# Mutating a minibinder against 4-oxalocrotonate tautomerase

The target is 4-oxalocrotonate tautomerase from Pseudomonadota.

Target sequence: MAHHNRRTPSHTSQTRRRHMPTLRVELLEGRTPEQKKALVRALTQAVVDTLGSKPESVDVLLFDIKRQDWATGGQLWSERS

Starting binder sequence: PPDDRLRPDLSVDDDGTFTLRVNDREVLRAKPDDPSVQVTREGNVVRFYWPDKGREKIIKAEADGDVITLSIMN

All structures and effects on binding described here are computed predictions, and none has been measured in an experiment.

## The pairing strand and the face toward the target helix

The first variant, T to E at position 69, underperforms the starting design in silico. T69 lies in binder strand 7, which pairs with a target strand, and only grazes target R24 and E26. With glutamate, the binder has no reliable predicted placement. Repulsion from target E26 may outweigh any attraction to R24.

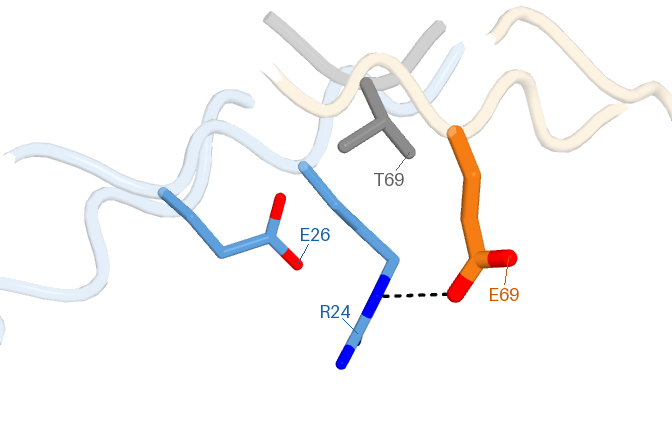
T to E at position 69, with the old side chain in gray, the new one in orange, and target R24 and E26 in blue. Here and below, any dashes link polar atoms that lie close in one sampled model; some don't hold up in repeat predictions, and the text doesn't count them.

L to W at position 20 also underperforms the starting design. This leucine in binder strand 2 makes no lasting contact with the target, yet the modelled complex becomes uncertain with tryptophan. The bulky ring may disturb the binder's own packing.

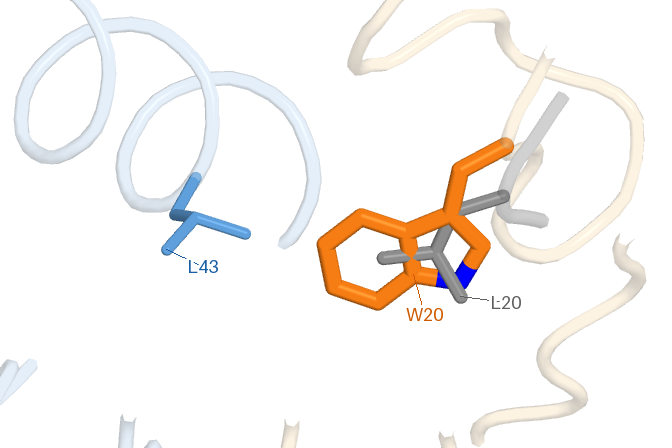
L to W at position 20, with target L43.

With V to I at position 22, the variant outperforms the starting design in silico and becomes the best design so far. The valine, also in strand 2, has no consistent target contact, whereas isoleucine lightly touches target L23, L43, A46 and T50. Binder L6, R25 and V27 gain packing against target V47, A46 and A42, respectively. One extra carbon plausibly improves the fit to this largely nonpolar helix face.

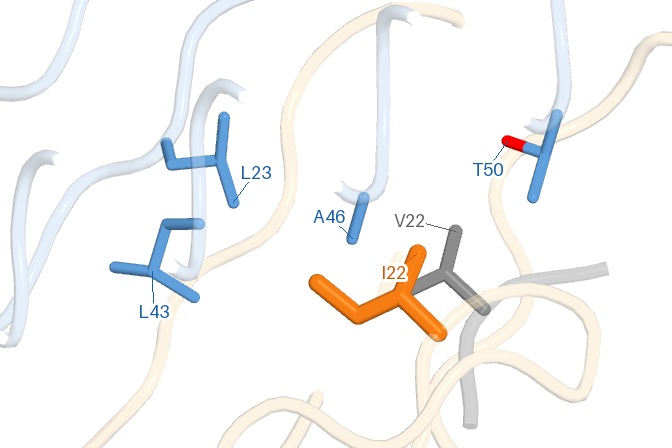
V to I at position 22, with target L23, L43, A46 and T50.

L to D at position 70, made with I22 in place, underperforms by a wide margin. Binder L70, in strand 7, forms backbone hydrogen bonds with target R24 and E26 and rests against V25 and L43. The aspartate variant cannot be placed with confidence, probably because burying a charge among these hydrophobic side chains is costly.

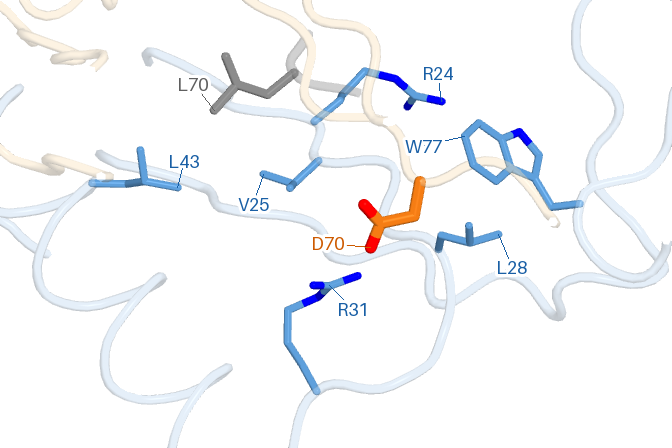
L to D at position 70, overlaid on the earlier design's pose, with target residues including R24, V25 and L43.

## Along the strand pair and its neighboring loops

M to I at position 73 underperforms the best design so far. The methionine in binder strand 7 lies against target W70 and W77; isoleucine keeps both and adds target L28. Elsewhere, some helix packing is traded or lost, and binder N74 loses a backbone hydrogen bond to target R67. A branched side chain may fit the tryptophans less easily than flexible methionine does.

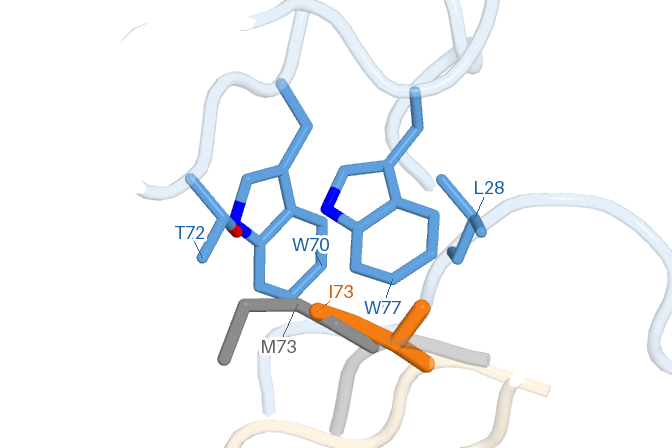
M to I at position 73, with target L28, W70, T72 and W77.

Changing D to S at position 66 gives a variant that strongly underperforms in silico. In the loop before strand 7, binder D66 touches and hydrogen bonds to target H19. Serine preserves only the backbone bond to target T22. Although binder D4 picks up a hydrogen bond to H19, the helix contacts gained elsewhere with I22 disappear. Aspartate may help hold this end of the strand in position.

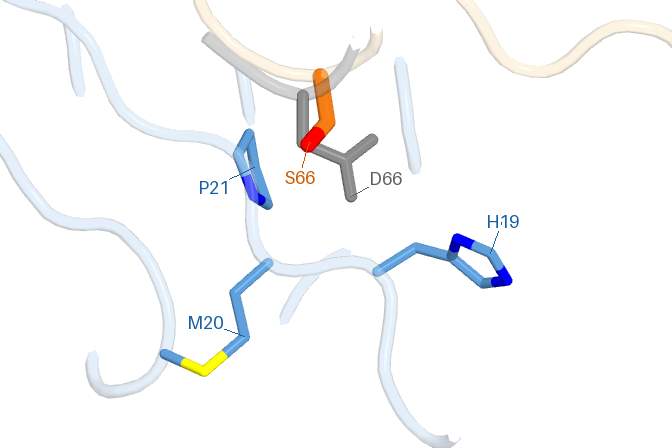
D to S at position 66, with target H19, M20 and P21.

I to L at position 68 greatly outperforms the best design so far in silico and is carried forward with I22. Both residues, in binder strand 7, form backbone hydrogen bonds with target T22 and R24 and pack against L23. The differences lie elsewhere: binder D66 and M73 gain contact with target P21 and L28, while binder V67 and L70 lose contact with target R24 and L43. Moving the branch farther from the backbone may ease packing, but the contacts do not explain so large a gain.

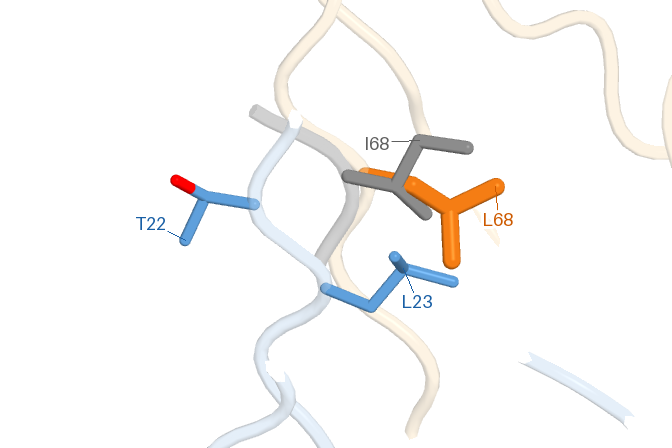
I to L at position 68, with target T22 and L23.

Against this new best design, N to T at position 23 underperforms badly. The asparagine, in a binder loop, leans on target T50, while threonine has no persistent target contact. Binder L6 and R25 also lose packing against target V47 and D49. Asparagine tolerates turn conformations that threonine disfavors, so the mutation may distort the loop.

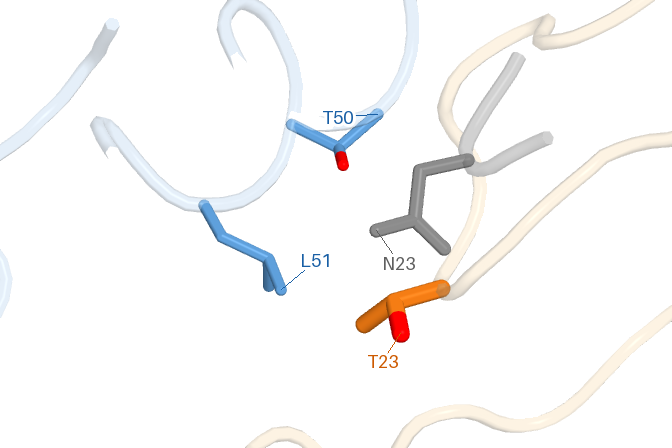
N to T at position 23, with target T50 and L51.

The variant with S to R at position 71 underperforms markedly in silico. Serine in binder strand 7 hydrogen bonds to target E26 and sits against W70. Arginine touches both and forms a salt bridge with E26, while binder L6 loses target V47. The site may suit a compact polar residue, and a new salt bridge does not guarantee better predicted binding.

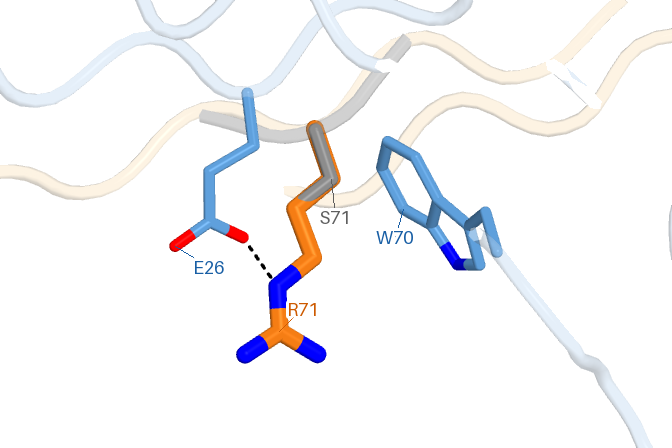
S to R at position 71, with target E26 and W70.

## The nonpolar surfaces of the target

V to K at position 27 heavily underperforms the best design so far. The valine in binder strand 3 meets A42 and L43 on the target helix, and with lysine no dependable binding arrangement is predicted. A long, charged side chain probably finds neither room nor a polar partner here.

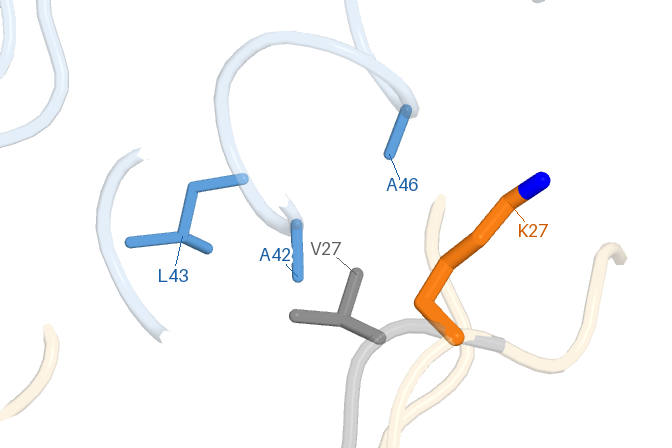
V to K at position 27, overlaid on the earlier design's pose, with target A42, L43 and A46.

L to Q at position 68 likewise underperforms by a large margin. Leucine combines backbone pairing with packing against target L23, whereas glutamine leaves the binder's placement uncertain. Glutamine could in principle make the same backbone bonds, which suggests that the hydrophobic side chain matters.

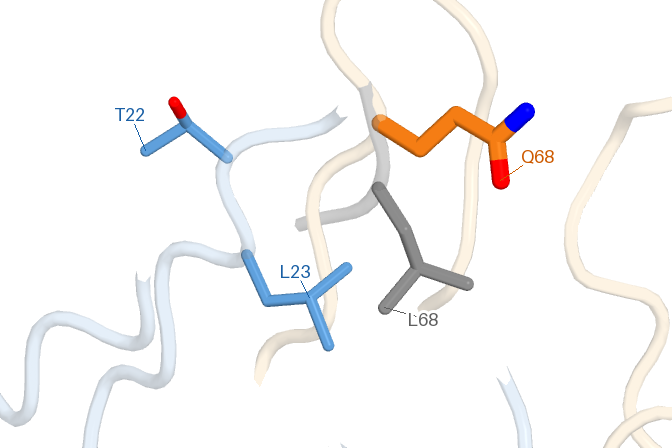
L to Q at position 68, with target T22 and L23.

With M to E at position 73, the design severely underperforms in silico. Methionine nestles among target L28, W70 and W77, and the glutamate variant yields no convincing complex. Together with the milder setback from isoleucine, this points to a site that prefers nonpolar side chains and also discriminates by shape.

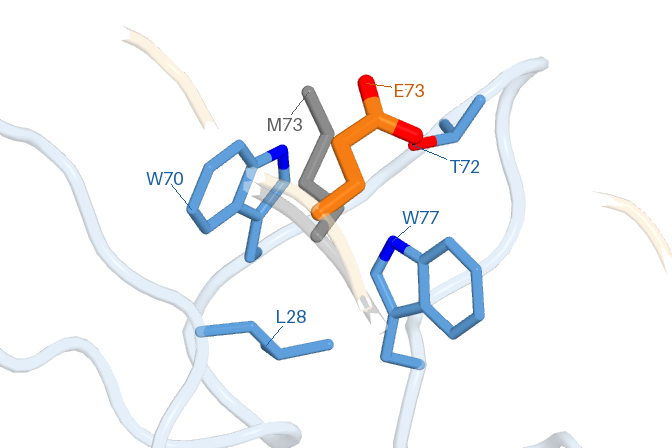
M to E at position 73, with target L28, W70, T72 and W77.

L to F at position 70 performs about as well as the best design so far, and leucine stays. Phenylalanine retains the backbone bonds to target R24 and E26 but gives up packing against V25, while binder T69 settles against R24 and E26. Given the aspartate result, nonpolar character seems to matter more here than exact shape.

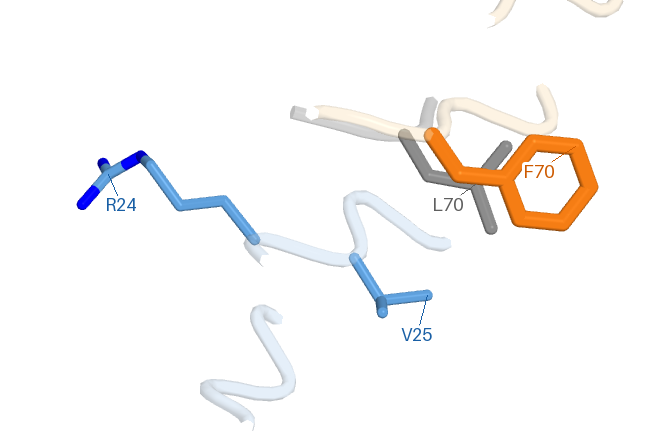
L to F at position 70, with target R24 and V25.

V to A at position 27 outperforms the best design so far in silico and is kept alongside I22 and L68. Where valine presses against target A42 and L43, alanine only brushes them and A46. The neighboring binder L28 now packs against target L43, and binder V67 regains target R24, though binder L70 loses target V25. A smaller side chain may let strand 3 sit more comfortably on the helix, which would also fit the lysine result.

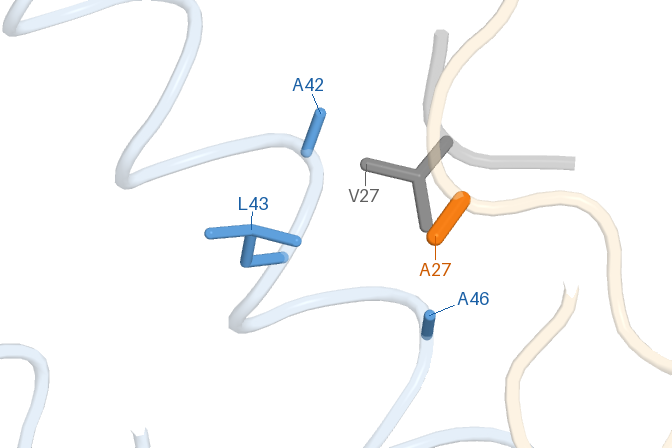
V to A at position 27, with target A42, L43 and A46.

## The rim and beyond

N to D at position 74 leaves computed performance about level and is not adopted. The binder's terminal asparagine hydrogen bonds to target R31 and makes a backbone hydrogen bond with R67. Aspartate only skims these residues and target L28, so those bonds appear to be dispensable.

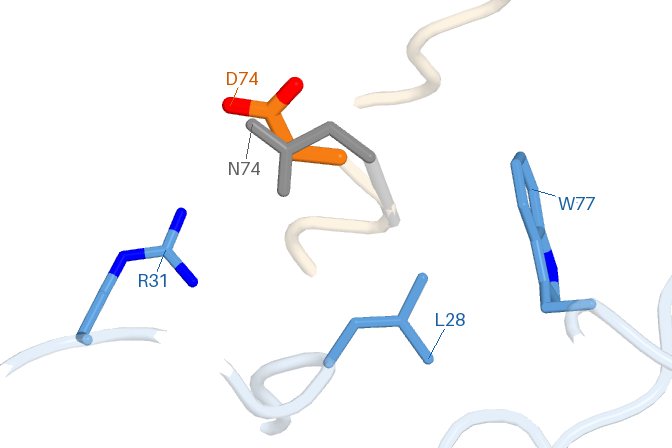
N to D at position 74, with target L28, R31 and W77.

V to D at position 37 underperforms in silico, so valine remains. Neither residue in this binder loop keeps contact with the target, although binder D66 shifts its packing from target P21 to H19. The contacts offer no clear explanation; an effect on the binder's own fold is possible.

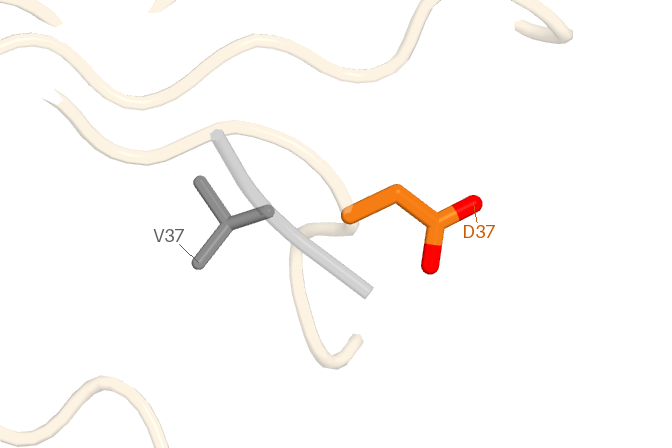
V to D at position 37, with no target residue near enough to be drawn.

## The interface as a whole

The best design overall carries V to I at position 22, V to A at position 27 and I to L at position 68. It far outperforms the starting design in silico, and its interface is predicted with confidence.

Final binder sequence: PPDDRLRPDLSVDDDGTFTLRINDREALRAKPDDPSVQVTREGNVVRFYWPDKGREKIIKAEADGDVLTLSIMN

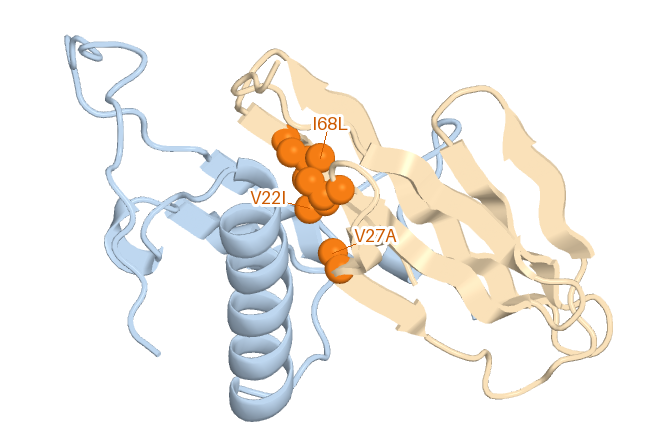
The final complex, with the target in pale blue, the binder in pale orange and the side chains that differ from the start as orange spheres.

The predictions favor a binder that pairs its backbone at positions 66, 68, 70 and 72 with target T22 through L28. Along this stretch of the binder, they prefer aspartate to serine at 66, leucine at 68, leucine or phenylalanine at 70, a small polar serine at 71, and methionine at 73 against target W70 and W77.

Facing the target helix, they favor isoleucine at binder position 22, asparagine at 23 and a small alanine at 27, with binder L6 and L28 supplying hydrophobic packing. Salt bridges from binder R25 and E56 to target D49 and R80 appear in both the starting and final models, though no variant tests them.

The predictions disfavor charged or polar side chains at the nonpolar positions 27, 68, 70 and 73, glutamate at 69 and arginine at 71. They also disfavor tryptophan at 20 and aspartate at 37, so positions without steady target contact are not necessarily free to change.